The surface covered by this antibody Fv was a largely helical face of a PIN domain-containing protein from Acinetobacter, where charged and polar side chains lay among hydrophobic ones. Nothing was measured in a laboratory: all structures and all effects on binding were predictions from a model.

Target: MIITIDANILVAFFDDNAFDKGFIQFCKVNNVQQVIIPAPAMSEFLSRDSAERFQFIQSKKRIASIVSFDEKAAYITAGMAEDYYKNKLEIPKQKVKVDLQILGIAIANKSNFILTRDNDFKSYIDHLKLRIGIKTISDLQIIDDLFE

Starting design: VH: QVQLQQSDAELVKPGASVKISCKASGYTFTDYNMHWAKQKPEQGLEWIGYINPETGFTKYNEKFKGKATLTADKSSSTAYMQLNSLTSEDSAVYFCKRGTYAHWGQGTTLTVSS VL: DIQMTQSPASLSVSVGETVTITCRASENIYSNLAWYQQKQGKSPQLLVYAATNLLDGVPSRFSGSGSGTQYSLKINSLQSEDFGSYYCQHVFSSPHTFGGGTRLEIK

Folding the sequences together gives this model.
């Protein structure tokens, strides 16, 4: 199982031990082979509180790889963008640009799922009929304190 | 069920200190940061800071550095906020909040009066 | 610090109307935004987390939208129980700044 994580999940893991611990246990129980942090997502996460967040990212390199937006990801992203703008959704263009790069990285690296709290990713996947799954924290059997 | 029970309202004199408690139940106390917020009727809500109860790490809004001190006691599942050198500007309702988004304590009213 | 500018400060509307409350961040908060409702004398209650995720049990007439620096809370077909105060808060980084609030009153 290969999982790509979005920046809002990094923020959730950084902010609350429960989510981070729960994800580590999920990876162990399900024999997750690779966890991918897309470089654009890392850039977003590190744009504030950078000293603390940099240390957090270093600690995650034991279980996660930072993956660049490379030529393969660029080709996949370009194809998605072309199809997307034939019948676009009501999502701000600048946000769509970055979100499709994250999806492009995930698909280029054979991710089974993207883990995110951003509902727009479900919209992209459904709209473009992409062959990547989506999970939220609650889908991983991690206790989600927002629902208590 | 997650519950955050805060200590009772306080009436104190200027220059004193007060320690407000927030007792947590219904979850593992060390799994979530404990946040604190101040609310005055005319000024709305202000974020004070948080404590990581597992490590003792604290982060403060710069406005409240020196005014507020956050601590946590793992054995009693209780977070504390001490407010020092009280003035009338510290009169407010103070809330604890578990984690980034929810849940909130019931609030503790602090009145600083001569 | 990231400043949150919330508008309007107050609003007088009738039951059944649609209301939009906005928050503007001084810099990109990447959808790390909460919306709270607060009734007089009560603690704030979460409505929306991560800008667009409606908390389970919150009526579907509430919705959050936006990205970057611009965010909105929309209440369709306002009900009598929706009157009160509303706050946004960014939770991207320290300090977790609140918007100034919106008092929603019955017309």
């Amino acid at each position: 199982m290969i999982i790509t994580i979005d920046a809002n999940i990094l923020v959730a893991f950084f902010d609350d031990n429960a989510f981070d611990k729960g994800f580590i246990q999920f990876c162990k129980v399900n024999n997750v082979q690779q966890v991918i942090i897309p470089a654009p997502a890392m850039s977003e996460f590190l744009s504030r509180d950078s000293a603390e967040r940099f240390q957090f990212i270093q600690s995650k390199k034991r279980i996660a790889s930072i993956v660049s937006f490379d030529e393969k990801a660029a080709y996949i992203t370009a194809g998605m963008a072309e199809d997307y703008y034939k019948n676009k959704l009501e999502i701000p263009k600048q946000k769509v640009k970055v979100d499709l790069q994250i999806l492009g990285i995930a698909i280029a690296n054979k991710s089974n799922f993207i883990l995110t709290r951003d509902n727009d990713f479900k919209s992209y996947i459904d709209h473009l009929k992409l062959r990547i799954g989506i999970k939220t924290i609650s889908d991983l059997q991690i206790i989600d304190d927002l629902f208590e | 069920q997650v519950q955050l029970q805060q200590s009772d309202a306080e009436l104190v004199k200027p220059g004193a200190s007060v320690k407000i408690s927030c007792k947590a139940s219904g979850y593992t106390f060390t799994d979530y940061n404990m946040h604190w917020a101040k609310q005055k009727p005319e000024q709305g809500l202000e974020w004070i800071g948080y404590i990581n109860p597992e490590t003792g790490f604290t982060k403060y809004n710069e406005k409240f550095k020196g005014k507020a001190t956050l601590t946590a006691d793992k054995s009693s599942s209780t977070a504390y906020m001490q407010l020092n050198s009280l003035t009338s500007e510290d009169s407010a309702v103070y809330f604890c909040k578990r984690g980034t988004y929810a849940h909130w304590g019931q609030g503790t009213t602090l009145t600083v009066s001569s | 610090d990231i400043q949150m500018t919330q508008s309007p400060a107050s609003l007088s509307v009738s039951v059944g109307e649609t209301v939009t409350i906005t928050c503007r961040a001084s810099e990109n908060i990447y959808s790390n935004l909460a919306w709270y409702q607060q009734k007089q004398g009560k603690s704030p209650q979460l409505l929306v987390y991560a800008a667009t995720n409606l908390l389970d049990g919150v009526p579907s007439r509430f919705s959050g939208s936006g990205s970057g620096t611009q965010y909105s809370l929309k209440i369709n077909s306002l009900q009598s129980e929706d009157f009160g105060s509303y706050y946004c808060q960014h939770v991207f980084s320290s300090p977790h700044t609140f918007g100034g609030g919106t008092r929603l009153e019955i017309k």

Residues are numbered sequentially along each chain. Those marked heavy or light belong to the antibody, and all others to the target. At the start, CDR-H1 and CDR-H2 covered the target from Asp15 to Lys21, while CDR-H3 reached Asp16 and the terminal Glu148. The light chain lay against Arg48, Arg117 and Phe147. Each trial changed the running best, initially the starting design, and was compared with it.

Trial 1, heavy E54Q + heavy G99R + light L55A, ranked far lower than the start. Heavy Glu54 in CDR-H2 had made a hydrogen bond to target Asn17 and a salt bridge with Lys21, whereas the neutral glutamine only grazed Asn17. Heavy Arg99 in CDR-H3 paired with Asp16 and rested on Phe19, but brought its positive charge near Arg117. Light Ala55 lost the leucine's contact with Phe147. Any of these could have contributed, and none was kept.

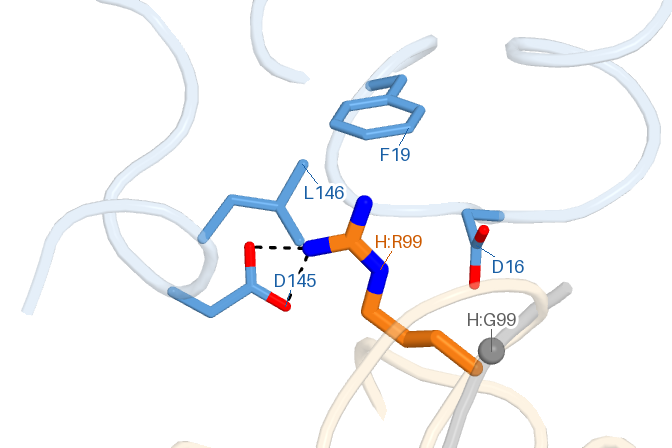
Heavy G99R near target Asp16, Phe19, Asp145 and Leu146, with the old residue in gray, the new one in orange and the target's residues in blue. The close-ups each come from a single predicted structure, whose polar contacts are dashed; some don't hold up in repeat predictions, and the text doesn't count them.

In trial 2, heavy A102K scored below the starting design. The alanine in CDR-H3 had no lasting contact with the target. Lysine reached Phe147 and Glu148 and hydrogen-bonded to the latter's backbone, but the backbone of heavy Asn33 lost its bond to Asp16. That loss may have outweighed the gain at the target's tail.

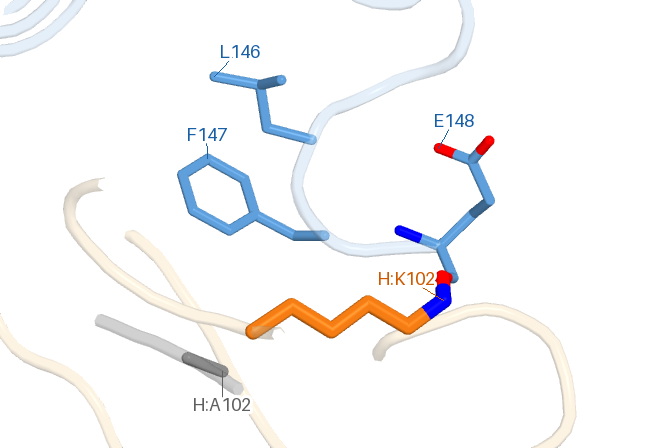
Heavy A102K beside target Leu146, Phe147 and Glu148.

Heavy E54G, in trial 3, was expected to give a much weaker binder. Removing the side chain eliminated its hydrogen bond to Asn17 and its salt bridge with Lys21. Backbone bonds from heavy Thr30 to Asn17 and from heavy Asn33 to Asp16 disappeared too. Since this change came alone, it suggested that the glutamate both held its own partners and steadied neighboring CDR-H1.

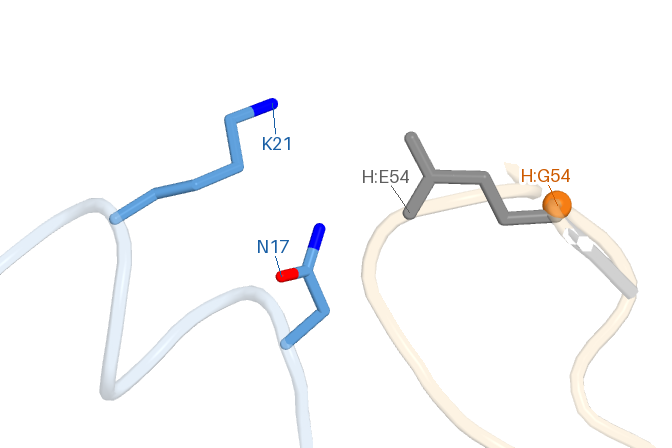
Heavy E54G with target Asn17 and Lys21.

Trial 4 combined heavy A102K + light V91L + light H96F and ranked higher than the start. The antibody settled into a shifted position, with heavy Lys102 now forming a salt bridge to Glu148. In CDR-L3, light Leu91 brushed Arg117 where valine had brushed Val11 and Asp15, and light Phe96 lay against Asp15 where histidine had found no steady partner. Heavy Tyr50 also gained a hydrogen bond to Asp15, although CDR-H1 gave up some contacts. The lysine alone had ranked lower, so the benefit probably depended on one or both light-chain changes. All three were carried forward.

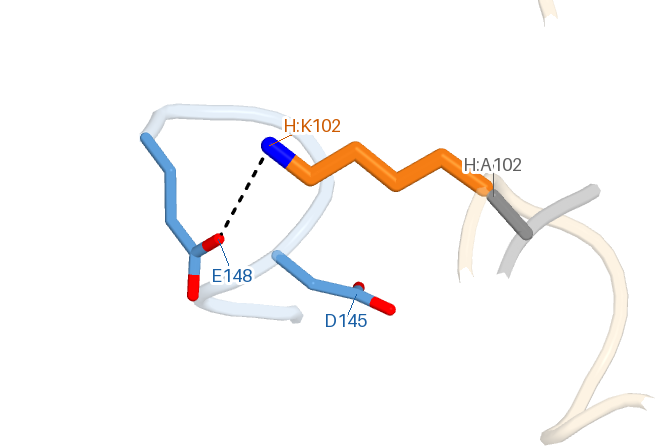
Heavy A102K near target Asp145 and Glu148, with the old binder superimposed on the new pose.

Trial 5 made the framework change light Y49D, which was predicted to be harmful. Tyrosine had only skimmed Leu146, while aspartate formed a salt bridge with Arg117. However, the antibody moved, regaining some CDR-H1 packing but separating heavy Tyr50 from Asp15. The new charge pair apparently did not repay that rearrangement.

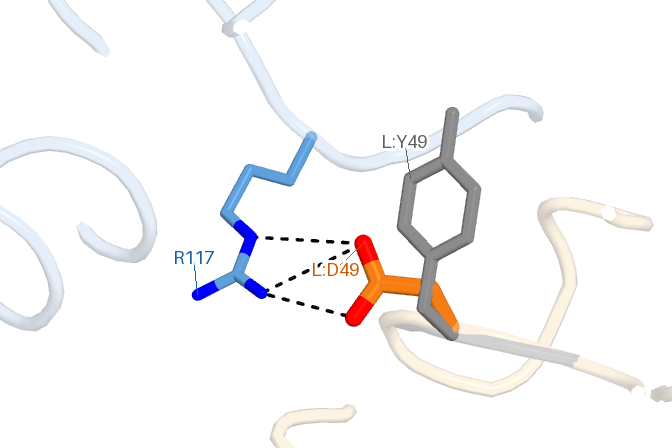
Light Y49D and target Arg117, with the old binder superimposed on the new pose.

With heavy Y101D + light F92G + light P95V, trial 6 scored far below the running best. Heavy Tyr101 in CDR-H3 had rested on Asp145 and Leu146. In CDR-L3, light Phe92 had lain against Asn8 and Arg117, while light Pro95 had no stable contact. The variant could not be placed reliably, leaving its contacts unknown. Losing aromatic packing and putting an acid near Asp145 were plausible causes.

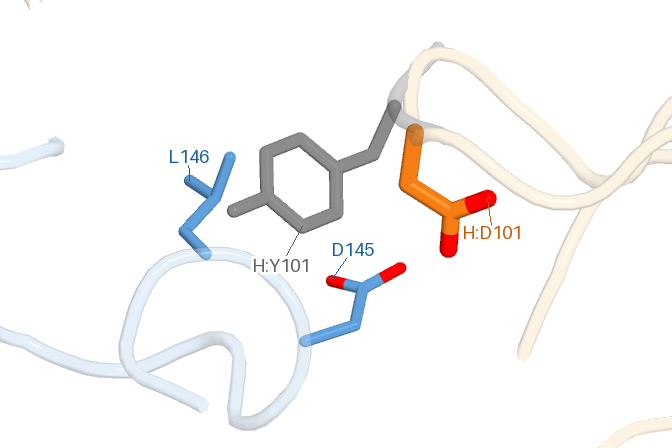
Heavy Y101D near target Asp145 and Leu146, with the variant overlaid on the earlier pose.

Trial 7, heavy N52Y + light L91E, also ranked far lower. Heavy Asn52 in CDR-H2 had sat against Asn17, and light Leu91 had lightly touched Arg117. Again, no dependable binding position emerged. Tyrosine may have been too bulky beside Asn17, but its effect could not be separated from the glutamate's.

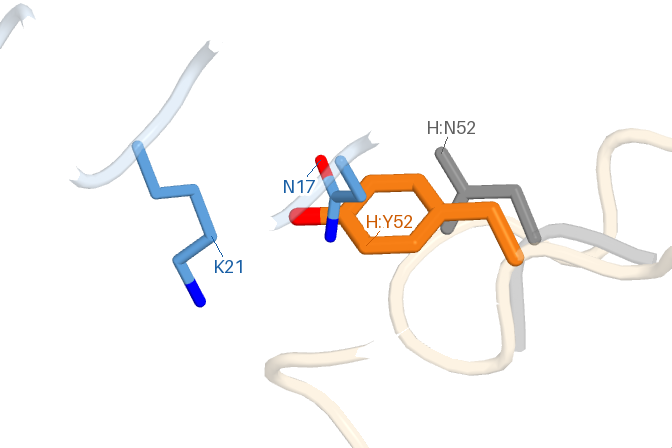
Heavy N52Y near target Asn17 and Lys21, with the variant overlaid on the earlier pose.

In trial 8, heavy N52D + heavy E54K was predicted to be very harmful. Both original residues had contacted Asn17, and heavy Glu54 had paired with Lys21. The variant's placement was uncertain, but a lysine facing Lys21 would be expected to turn attraction into repulsion.

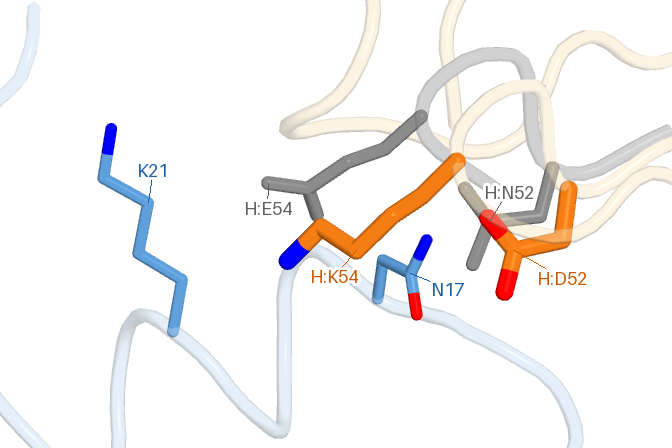
Heavy N52D + heavy E54K with target Asn17 and Lys21.

Trial 9 introduced heavy K102P + light Y30N + light N32D and scored far below the running best. In CDR-L1, light Asn30 kept the tyrosine's contacts with Arg117 and Asp118, and light Asp32 turned a faint contact with Arg117 into a salt bridge. Heavy Pro102 lost the lysine's bridge to Glu148, while heavy Arg98 and heavy Tyr101 let go of Asp145. Proline restricts the backbone and might have distorted CDR-H3, although it was not tested alone.

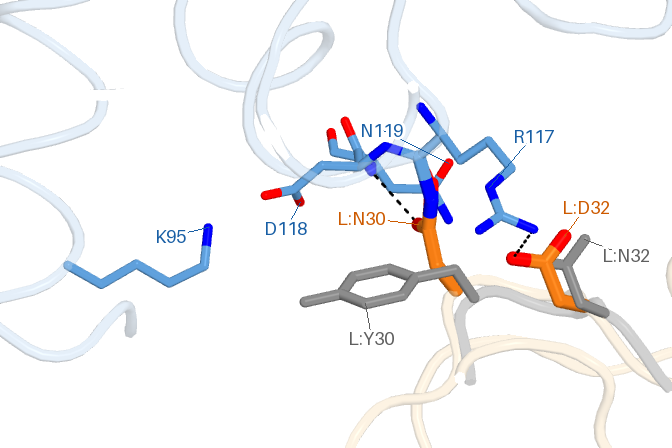
Light Y30N + light N32D among target Lys95, Arg117, Asp118 and Asn119.

Heavy Y32I + heavy Y50Q + heavy E54L, in trial 10, was expected to make a far weaker binder. As the antibody shifted, heavy Ile32 in CDR-H1 met Leu146 in place of the tyrosine's Ala18 and Asp145. Heavy Gln50 in CDR-H2 lost the hydrogen bonds to Asp15 and the Phe14 backbone, and nonpolar heavy Leu54 could not replace the bonds to Asn17 and Lys21. Stripping these polar interactions from CDR-H2 was a likely cost.

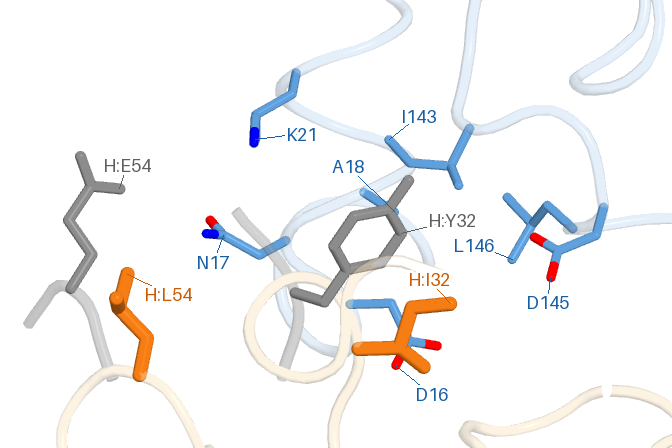
Heavy Y32I + heavy E54L near target Asn17, Ala18, Lys21, Asp145 and Leu146.

Trial 11, light N32E, scored above the running best. Where asparagine had scarcely reached Arg117, glutamate lay along it and formed a salt bridge, suggesting that a long acidic side chain suited this spot. Aspartate had also made that bridge in trial 9, but its accompanying changes prevented a fair comparison of the acids. Light Glu32 was carried forward.

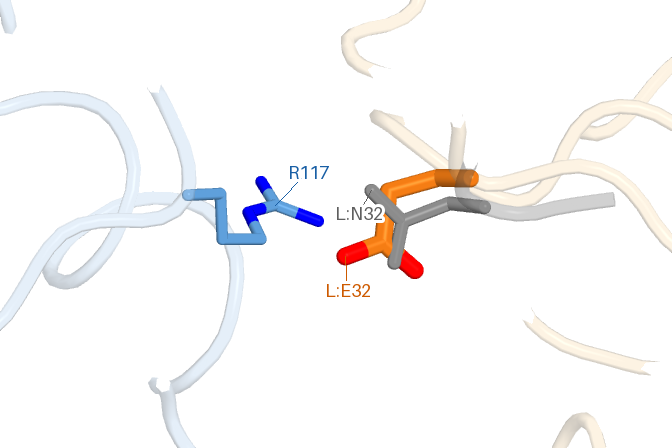
Light N32E beside target Arg117.

In trial 12, heavy T100K + light S93N ranked higher again. Heavy Lys100 in CDR-H3 pressed against Asp16, which threonine had only grazed, though it also approached the like-charged Arg117. Light Asn93 in CDR-L3 exchanged serine's faint contacts with Val11 and Asp15 for a hydrogen bond to Arg117. Elsewhere, heavy Tyr101 gained contact with Asp16 and light Tyr49 bonded to Asp144, while some packing on Lys21, Arg117 and Asn8 was lost. Neither change could be credited separately, and both were kept.

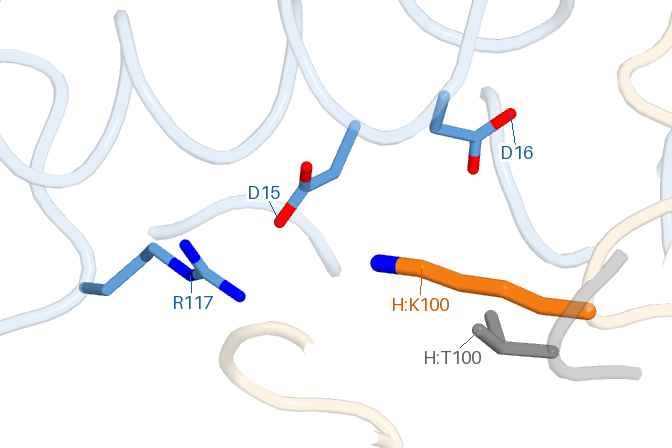
Heavy T100K with target Asp15, Asp16 and Arg117.

Trial 13 tried heavy Y50L + light L55Y + light S94N and ranked far lower. Heavy Leu50, lacking a hydroxyl, lost the tyrosine's hydrogen bond to Asp15, whereas light Asn94 in CDR-L3 preserved serine's bonds to that residue. Light Tyr55 in CDR-L2 touched Leu146 instead of Glu148. The antibody also shifted, and heavy Glu54 lost its bond to Asn17. As in trial 10, a loosened CDR-H2 was a possible explanation.

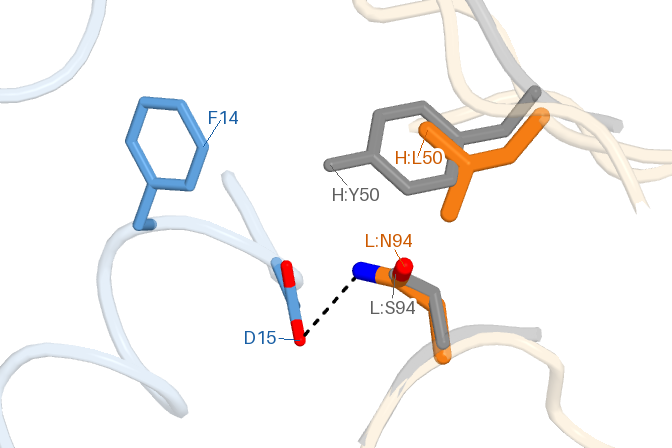
Heavy Y50L + light S94N near target Phe14 and Asp15.

Heavy Y32W + light Y30K, in trial 14, was predicted to be harmful. The larger heavy Trp32 added Ile143 to the tyrosine's contacts with Ala18 and Leu146. Light Lys30 formed a salt bridge with Asp118 but no longer rested on Arg117. Losses elsewhere may have outweighed the local gains: heavy Tyr101 stopped packing against Asp16, light Leu46 left Phe147, and light Tyr49 lost its bond to Asp144.

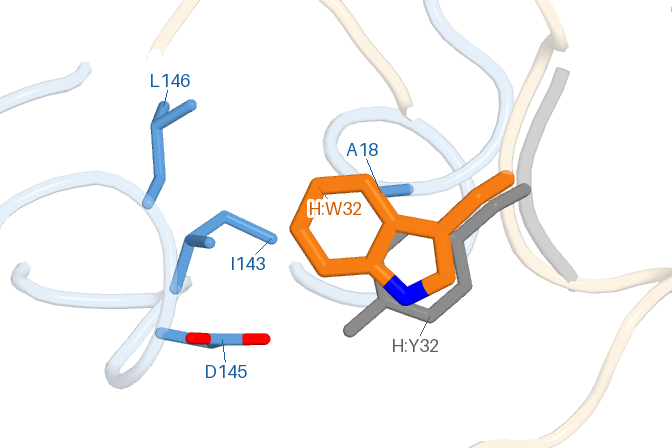
Heavy Y32W among target Ala18, Ile143, Asp145 and Leu146.

Trial 15, light N93Y, was predicted to be harmless, ranking about level with the running best. Tyrosine traded the asparagine's hydrogen bond to Arg117 for packing against Asn8 and Val11. The backbone of light Leu91 picked up a bond to Arg117, while heavy Lys102 lost its bond to Glu148. These exchanges seemed to cancel, and light Asn93 stayed.

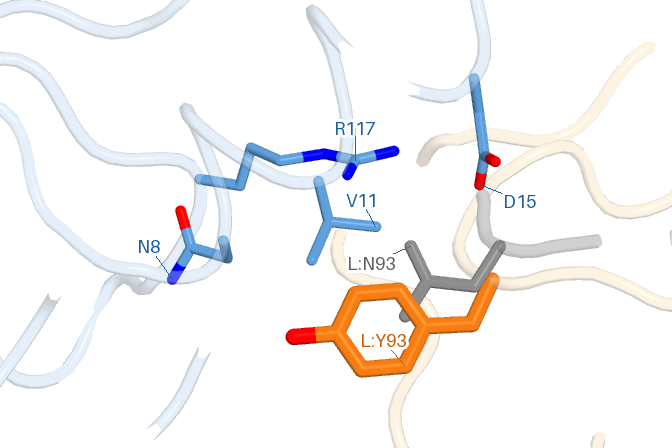
Light N93Y with target Asn8, Val11, Asp15 and Arg117.

Trial 16 repeated heavy N52D + heavy E54K on the newer running best and scored far below it. This time the contacts could be read. Heavy Asp52 hydrogen-bonded to Asn17, where asparagine had simply packed, but heavy Lys54 engaged neither Asn17 nor Lys21. Heavy Tyr101 also came away from Asp16. Together with trial 3, this pointed to the missing glutamate as a likely cause.

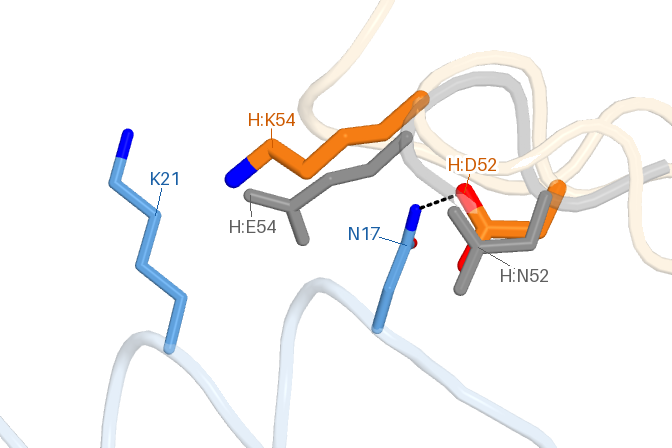
Heavy N52D + heavy E54K beside target Asn17 and Lys21.

In trial 17, heavy K100R + heavy K102I + light N93D was expected to yield a weaker binder. In a shifted complex, heavy Arg100 added a salt bridge with Asp16, packing against Phe19 and a bond to the Ala12 backbone, while remaining near Arg117. Heavy Ile102 touched Asp145 but lost the lysine's bond to Glu148. Light Asp93 gave up Arg117 and paired with Arg48, close to the negative Asp15. That repulsion and the lost bonds may have offset the arginine's gains.

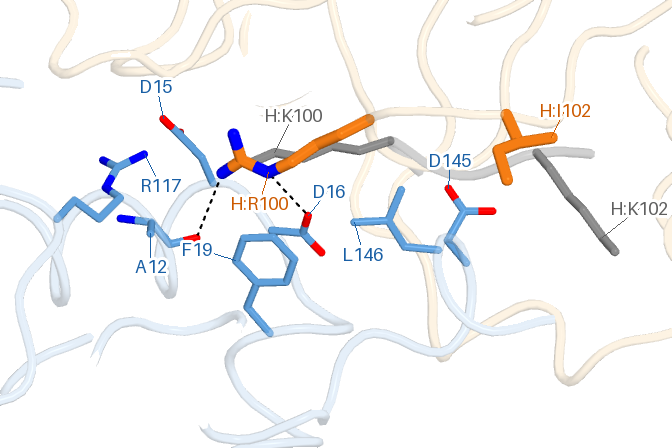
Heavy K100R + heavy K102I near target Ala12, Asp16, Phe19, Arg117 and Asp145.

The best design overall came from trial 12 and carried heavy T100K + heavy A102K + light N32E + light V91L + light S93N + light H96F. It ranked far higher than the start, and its interface was predicted with confidence.

Final design: VH: QVQLQQSDAELVKPGASVKISCKASGYTFTDYNMHWAKQKPEQGLEWIGYINPETGFTKYNEKFKGKATLTADKSSSTAYMQLNSLTSEDSAVYFCKRGKYKHWGQGTTLTVSS VL: DIQMTQSPASLSVSVGETVTITCRASENIYSELAWYQQKQGKSPQLLVYAATNLLDGVPSRFSGSGSGTQYSLKINSLQSEDFGSYYCQHLFNSPFTFGGGTRLEIK

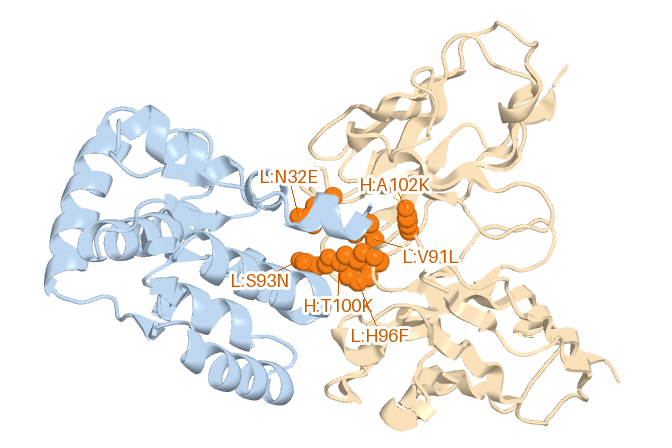
The whole final complex, with the target in pale blue, the binder in pale orange and the side chains that differ from the start as orange spheres.

The predictions favored, most clearly, an acidic side chain at heavy position 54, facing target Asn17 and Lys21. Every variant that replaced this glutamate ranked far lower. Around Asp15 and Asn17, they favored the ring and hydroxyl of heavy Tyr50, a compact heavy Asn52 and an aromatic light Phe96. In CDR-H3, the preferred arrangement was heavy Tyr101 between lysines that reached Asp16 and Glu148. Support for these CDR residues beyond heavy Glu54 came from combined changes, and heavy Lys102 was favored only with its light-chain partners.

At target Arg117, the predictions favored glutamate at light position 32, with aromatic light Tyr30 and light Phe92 alongside. Light position 93 accepted either asparagine or tyrosine, and light position 49, near Asp144 and Phe147, did better as tyrosine than as aspartate. The changes to avoid were those that removed CDR-H2's polar bonds or bought a new contact at the expense of established ones, since an added salt bridge often appeared in a design that ranked lower.